# Nanobody mutations against a DUF427 domain-containing protein

The target is a DUF427 domain-containing protein.

Target sequence: MLDPRTFPRPPALQQIKKTILIKFPGPNGQTIASTDRAYWVLETYHPPTYYLPPASIKLNLTSTPRRTFCEWKGVANYFTFNTPSGEAVDSRAWTYNEPTPAFADIKGYVSFYADPRWECYVDGELVEPQPGDFYGGWMTSDIVRKSVKGAPGTRGW

Starting nanobody: EVQLLESGGGEVQPGGSLRLSCAASGFTFSSYAMSWYRQAPGKQREWVSTISISGYAYYAESVKGRFTISRDNAKNTLYLQMSSLRAEDTAVYYCARYNDGKYDLDDLSYTVWGQGTLVTVKP

Co-folded model of the target and the binder:
């Protein structure tokens, strides 16, 4: 079991051997990304966030003007892309183009929220979104759920 | 009570320089990322620069190469050194503290603000 209460602050960055698959729904859904060369970031009270090599992304991602700042990783930039039905998806994937030195290994890597419009898998397990859609962590069955921010009453953890 | 008090604004000629300061109190200054924003007359407040807890600096494209953000944690003070000033840099400049974690540079709902200091670059 992974317990986000024990995750470090400052966050840890590690390359992982897990197989990551993101695809549109259904058995014949188009692949968005596939890799076993991802990094994950472990931060207190968050499930892991996964950062995928840009070469593994099979979609055209278009930059948006949205920016967020992570005190540890730097400025994040966000993307838009289209679903197979033509729906525009805004700001559900991000990257750090100029990460802080501690996170240099994920420069240009792409991370995705879990979302009902696509399926995210870690070693074949379907991922659930972090509660509250707050931080973009991926919930898998090995994560202690009560240790994750996003439920009512956890703001400010 | 959290307070951010900006100073150092004034009038300057095009191409000139100014140094802005922001004195912080009421919180552990060294534990927060700090930012400068500015608001020109009739415009929305826009992001200028952010310095991380570890001292790593980020800049809006419009000021990159001309402005330098810095911090002195011993003095609880944030700085903005401005050079090569242009008419479009005329604005009220605000010091800002973000809460812990991830925050949107363009959604200002959770940002703590100072009262601002006016910078006027003469035509």
């Amino acid at each position: 079991m992974l317990d986000p209460r024990t995750f470090p602050r400052p966050p840890a960055l590690q390359q992982i051997k897990k197989t990551i698959l993101i695809k549109f729904p259904g058995p014949n859904g188009q692949t968005i990304a596939s890799t076993d060369r991802a990094y994950w970031v472990l931060e207190t009270y968050h499930p892991p966030t996964y950062y995928l090599p840009p070469a593994s992304i099979k979609l055209n991602l278009t930059s948006t003007p949205r920016r967020t700042f992570c005190e540890w990783k730097g400025v994040a930039n966000y993307f838009t892309f289209n679903t197979p039905s033509g729906e525009a998806v805004d700001s559900r994937a991000w990257t750090y183009n100029e990460p802080t030195p501690a996170f240099a290994d994920i420069k240009g890597y792409v991370s995705f929220y879990a979302d009902p419009r696509w399926e995210c898998y870690v070693d074949g397990e379907l991922v659930e979104p972090q509660p509250g859609d707050f931080y973009g962590g991926w919930m898998t069955s090995d994560i202690v759920r009560k240790s994750v921010k996003g439920a009512p009453g956890t703001r400010g953890w | 009570e959290v307070q951010l008090l900006e100073s150092g604004g004034g009038e300057v000629q095009p191409g000139g320089s100014l140094r802005l300061s922001c004195a912080a109190s009421g919180f552990t200054f060294s534990s927060y990322a700090m930012s400068w924003y500015r608001q020109a007359p009739g415009k929305q407040r826009e992001w200028v620069s952010t310095i991380s807890i570890s001292g790593y600096a980020y800049y809006a494209e419009s000021v990159k190469g001309r402005f330098t953000i810095s911090r002195d944690n011993a003095k609880n003070t944030l700085y903005l050194q401005m050079s090569s000033l242009r008419a479009e840099d005329t604005a009220v400049y605000y010091c800002a503290r973000y809460n812990d974690g991830k925050y949107d540079l363009d959604d200002l709902s959770y940002t703590v603000w100072g009262q601002g200091t006016l910078v006027t670059v003469k035509p």

Every structure here is a computed model, and every binding outcome is a prediction rather than a measurement.

## G101A and L105D

Engineered into the starting nanobody, G101A and L105D loosen predicted binding. In the original CDR3, the G101 backbone hydrogen bonds to target E71, while L105 pairs backbones with target R67 and rests against R67, F69 and V75. The mutant has no reliable pose. A charge replacing that leucine is a plausible cause, but the two mutations aren't separated here. The start remains the working design.

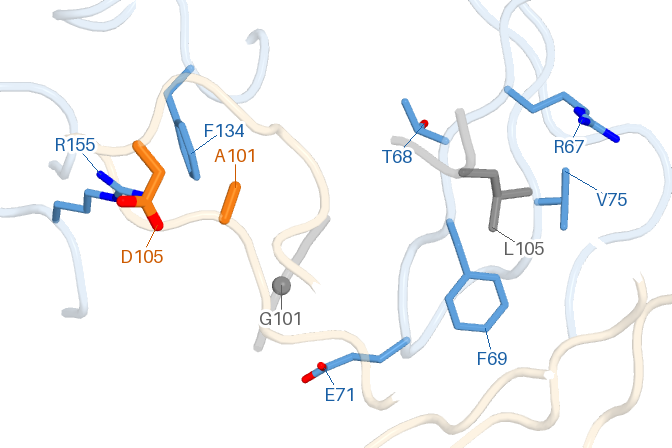
G101A and L105D overlaid on the earlier pose near target R67, F69, E71 and V75, with old side chains gray, new ones orange and target residues blue. Here and below, any dashes link polar atoms that lie close in one sampled model; some don't hold up in repeat predictions, and the text doesn't count them.

## K102T

The K102T mutant is predicted to outperform the working design. The CDR3 lysine touches target T68 and Y135 and hydrogen bonds to Y78. Threonine keeps only Y135, and binder D104 also loses its contact with target T68. The contacts don't explain the gain, though this spot may prefer an uncharged residue. K102T is carried forward.

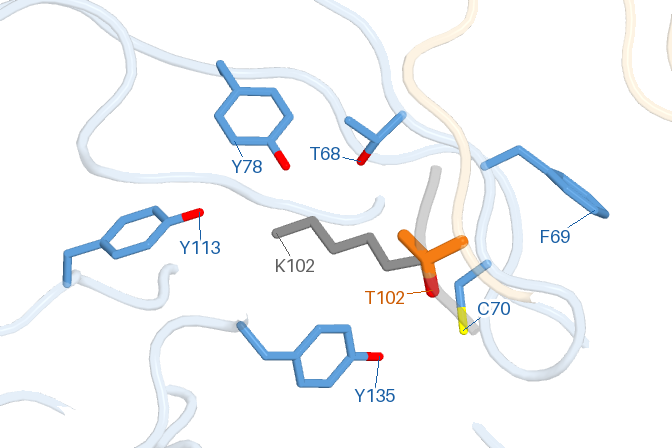
K102T beside target T68, Y78 and Y135.

## T50W

With T50W, the modeled complex seems far more loosely bound. T50 in CDR2 sits against target F69, and the tryptophan mutant can't be placed with confidence. There is probably too little room for an indole beside the target's ring, so T50 stays.

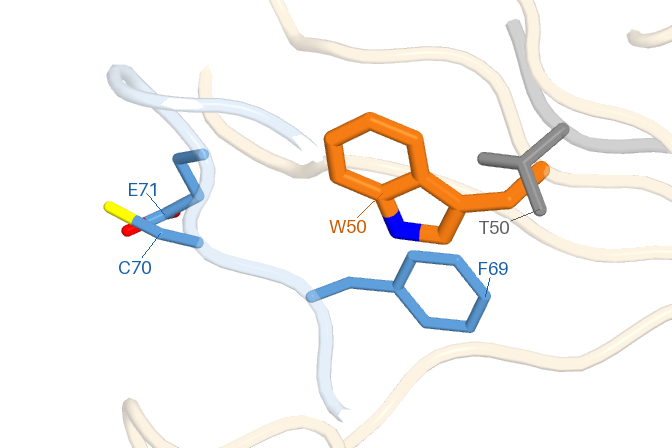
T50W with target F69, C70 and E71.

## Y58T

Built into the working design, Y58T weakens predicted binding. This CDR2 tyrosine covers target F69, G74 and V75, while the mutant has no dependable binding geometry. A short, branched threonine likely can't span the same patch, and the mutation is dropped.

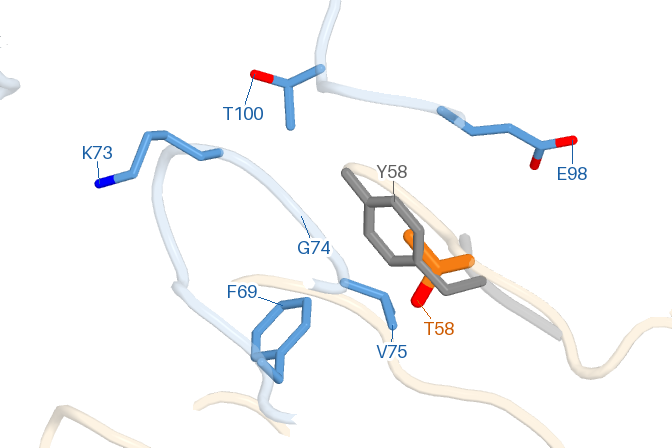
Y58T near target F69, G74 and V75.

## T102M

In predicted binding, T102M roughly matches the working design. Methionine keeps threonine's contact with target Y135 and also reaches T68 and C70, while binder Y110 picks up target R155. The added contacts bring no clear benefit, so T102 remains.

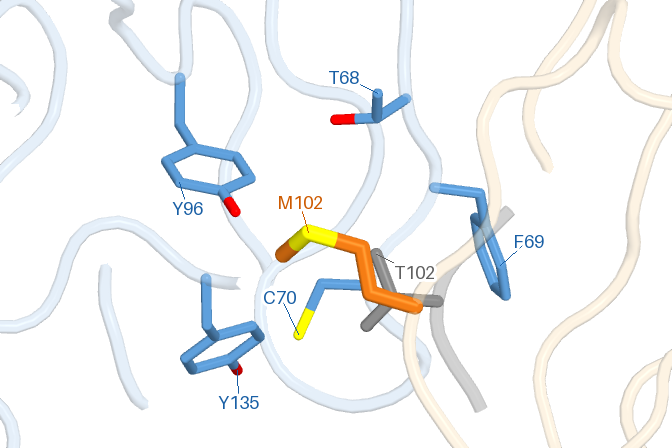
T102M alongside target T68, C70 and Y135.

## A33R

With A33R, the complex looks much more weakly bound in the prediction. The methyl group of A33, in CDR1, touches target F69, and no trustworthy pose emerges with arginine. A long, charged side chain presumably crowds a snug nonpolar contact. The alanine is kept.

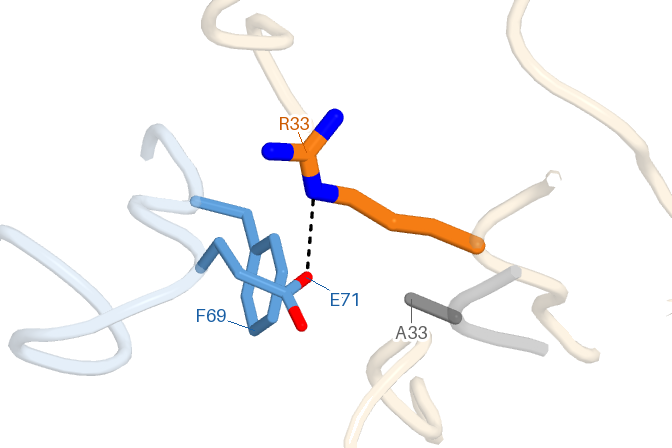
A33R next to target F69 and E71.

## S52Y

Introducing S52Y sharply loosens predicted binding. S52 in CDR2 is another small residue lying against target F69. The mutant's placement is uncertain, but a reasonable reading is that tyrosine takes up space the target's ring needs. The working design is unchanged.

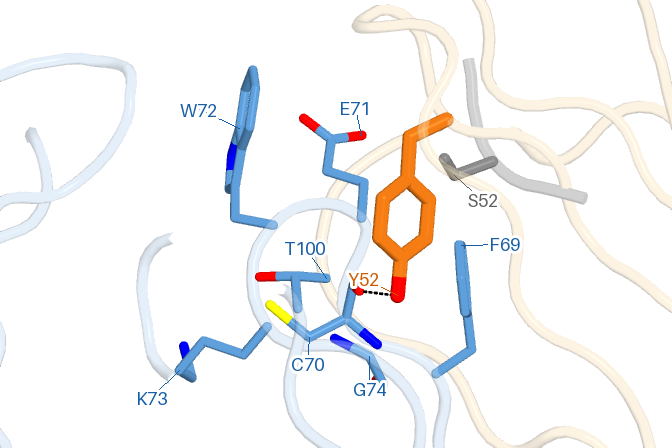
S52Y with target F69, E71 and W72.

## L105Q

The L105Q mutant is predicted to underperform the working design by a wide margin. Binder L105 contacts target R67, T68, F69 and V75 and makes a main-chain hydrogen bond with R67. Glutamine could form that bond too, yet gives no convincing pose. Together with the earlier mutant containing L105D, this suggests that the position needs a hydrophobic side chain. Leucine stays.

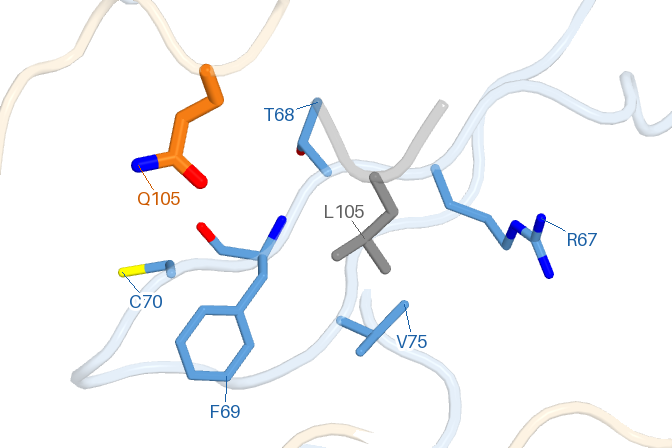
L105Q overlaid on the earlier pose, near target R67, T68, F69 and V75.

## S52R

With S52R, the modeled complex seems far less tightly bound. Serine tucks against target F69, whereas arginine leaves the binding mode unresolved. Tyrosine and arginine differ in chemistry but are both large, so size is the likely problem. S52 is retained.

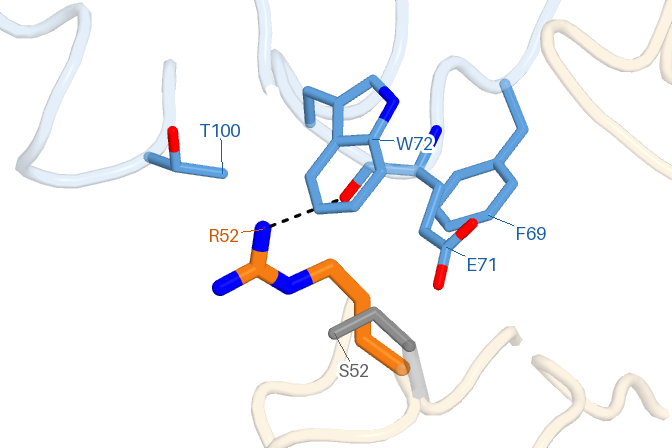
S52R near target F69, E71, W72 and T100.

## A33Y

Placed in the working design, A33Y greatly weakens predicted binding. Alanine's contact with target F69 gives way to a complex with no reliable arrangement. An aromatic partner for phenylalanine might sound attractive, but this position seems to lack room for tyrosine, as it does for arginine. A33 stays.

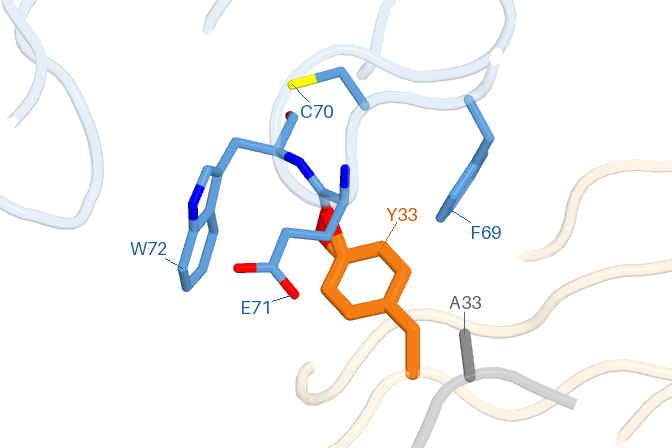
A33Y beside target F69, C70, E71 and W72.

## D106L

The D106L mutant comes out level with the working design in the prediction. D106 in CDR3 forms a salt bridge with target R67. Leucine instead leans on target P65 and R66, and binder D104 regains target T68. The new packing may offset the lost charge pair, or the pair may contribute little. D106L is not carried forward.

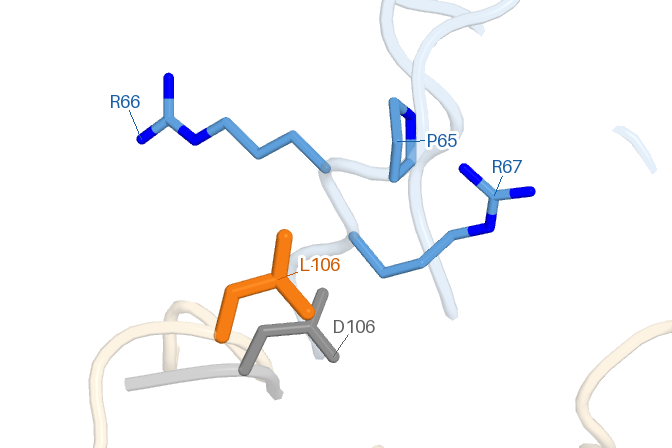
D106L with target P65, R66 and R67.

## G101L

With G101L, the modeled complex seems more tightly bound. In the working design, this CDR3 glycine only grazes target F69, C70 and E71. Leucine settles against the target's loop residues E71 and W72 and forms a backbone-to-backbone hydrogen bond with E71. It probably buries more surface while steadying a flexible stretch of CDR3. G101L joins the working design.

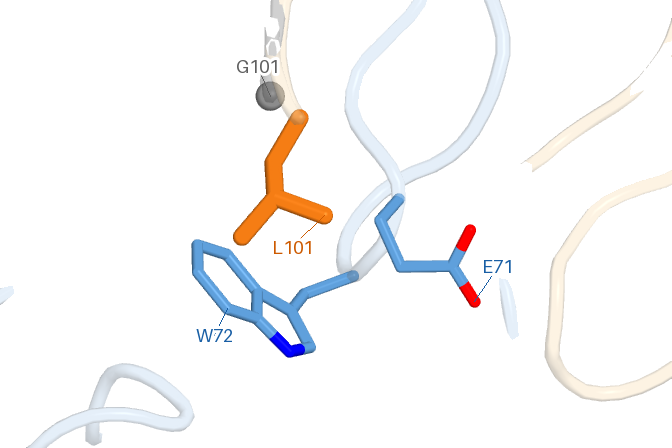
G101L next to target E71 and W72.

## Y58F

Engineered into the working design, Y58F tightens predicted binding. Both rings lie against target F69, G74 and V75, so the contacts alone don't account for the gain. Taken with Y58T, the result suggests that the ring is useful and that this mostly nonpolar patch is better served without the hydroxyl. Y58F is kept.

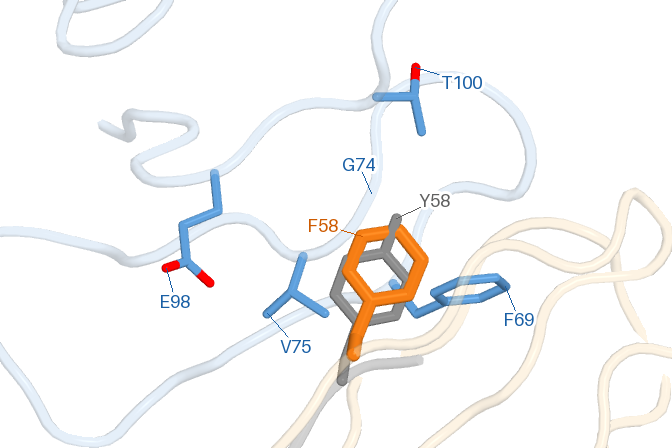
Y58F alongside target F69, G74 and V75.

## Y110K

Against the working design, Y110K is a predicted tie. Y110 in CDR3 only brushes target R155, and lysine makes no persistent contact with the target. The position appears peripheral, which would explain why such a different side chain is tolerated. The tyrosine stays.

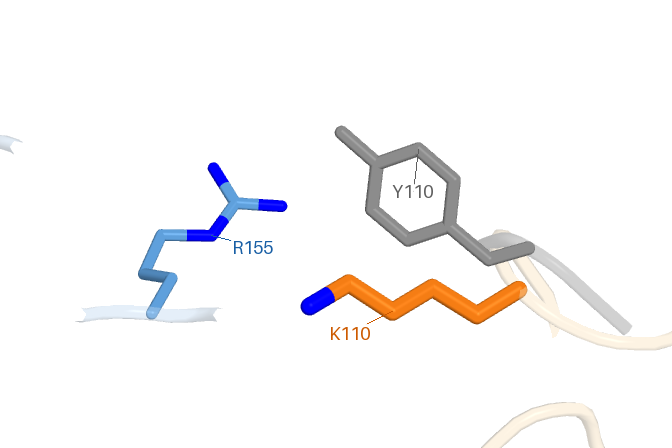
Y110K with target R155.

## T102Y

With T102Y, the modeled complex seems about as tightly bound. Threonine now both touches and hydrogen bonds to target Y135. Tyrosine contacts target C70 and Y135 without that bond, and binder D106 loses a hydrogen bond to the backbone of target R67. This may be an even trade of polar contacts for packing, and T102 remains.

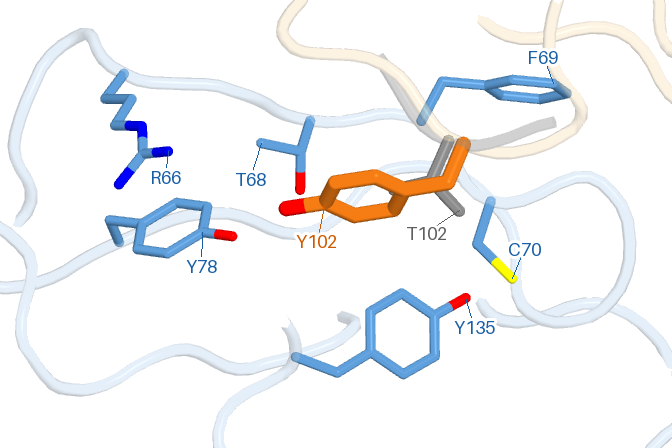
T102Y near target C70, Y78 and Y135.

## F58Y and T102W

Introduced together, F58Y and T102W preserve predicted binding. Binder position 58 still covers target F69, G74 and V75. Tryptophan spreads over target T68, C70 and Y135, but threonine's hydrogen bond to Y135 goes, as does the one from binder D106 to target R67. Since F58Y reverses an earlier gain, tryptophan might be compensating, though it isn't tested alone. Neither mutation is adopted.

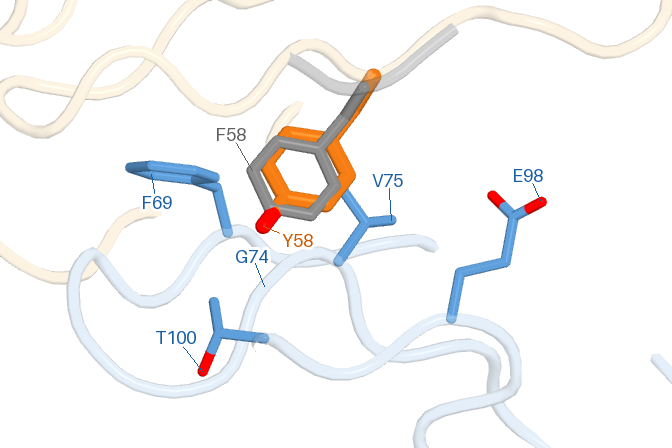
F58Y beside target F69, G74 and V75.

## T50Y

The T50Y mutant falls far behind the working design in predicted binding. Threonine rests on target F69, and tyrosine, like tryptophan before it, yields no well-defined complex. That supports the idea that this part of CDR2 can't accommodate a large ring. T50 is retained.

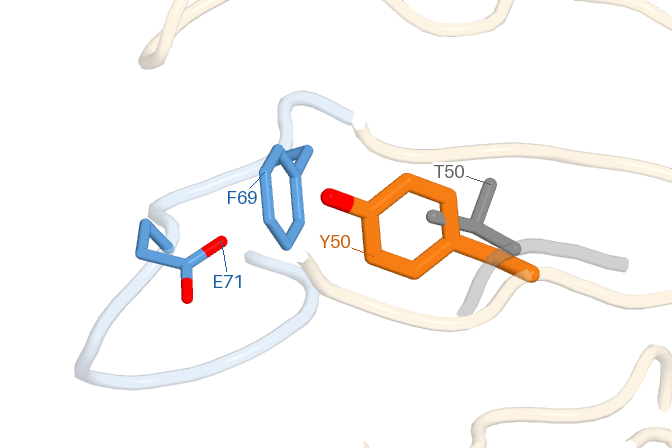
T50Y next to target F69 and E71.

## S54A and T111A

With S54A and T111A, the complex seems more tightly bound in the prediction. In CDR2, alanine gives up the S54 side-chain hydrogen bond to target E71 but keeps the one made by the backbone. Position 111 in CDR3 has no lasting target contact as either residue. The contacts don't explain the improvement, and neither mutation can be credited alone. Both are carried forward.

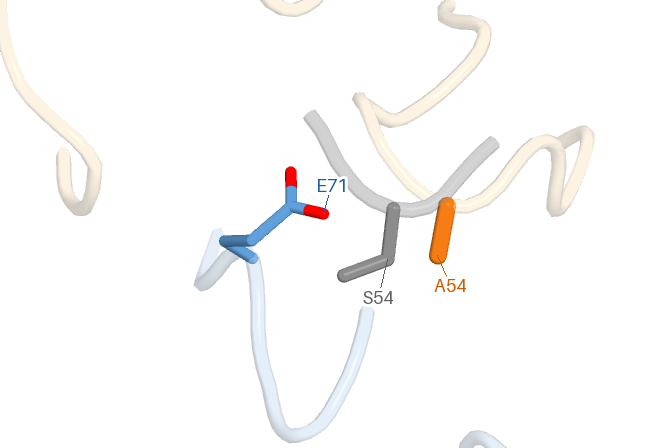
S54A with target E71.

## The final design and what the target wants

The best design overall combines S54A, Y58F, G101L, K102T and T111A. It is predicted to bind far better than the start, with a confidently modeled interface.

Final nanobody: EVQLLESGGGEVQPGGSLRLSCAASGFTFSSYAMSWYRQAPGKQREWVSTISIAGYAFYAESVKGRFTISRDNAKNTLYLQMSSLRAEDTAVYYCARYNDLTYDLDDLSYAVWGQGTLVTVKP

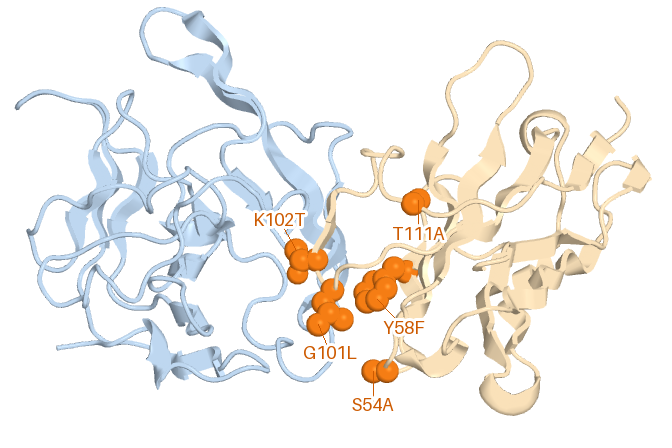
The whole final complex, with the target pale blue, the binder pale orange and side chains that differ from the start as orange spheres.

The predictions favor a binder that fits closely around target F69, which sits on a strand. Binder A33, T50 and S52 all touch it and are best kept small, since every bulky replacement tried at these positions is strongly disfavored. Binder F58 and L105 cover target F69 and V75 with larger hydrophobic groups. Phenylalanine is preferred at 58 over tyrosine or threonine, and leucine at 105 over a polar side chain.

Along the same stretch of the target, the favored design uses its CDR3 backbone, pairing L101, Y103 and L105 with target E71, F69 and R67 respectively. Leucine at 101 is preferred to glycine and also reaches target W72. In CDR2, the backbones of I53 and A54 hydrogen bond to target E71, and Y56 lies against target T100 and P101.

Around this core, the model has salt bridges from binder D104, D106 and K64 to target R66, R67 and E98 respectively. Of these binder residues only D106 is varied, and leucine does about as well there. Binder position 102 accepts uncharged residues of quite different sizes, with threonine preferred to lysine, and position 110 appears to matter little. Overall, the predictions favor nonpolar packing at 58, 101 and 105, see no clear gain from extra bulk at 102, and argue against large side chains at 33, 50 and 52.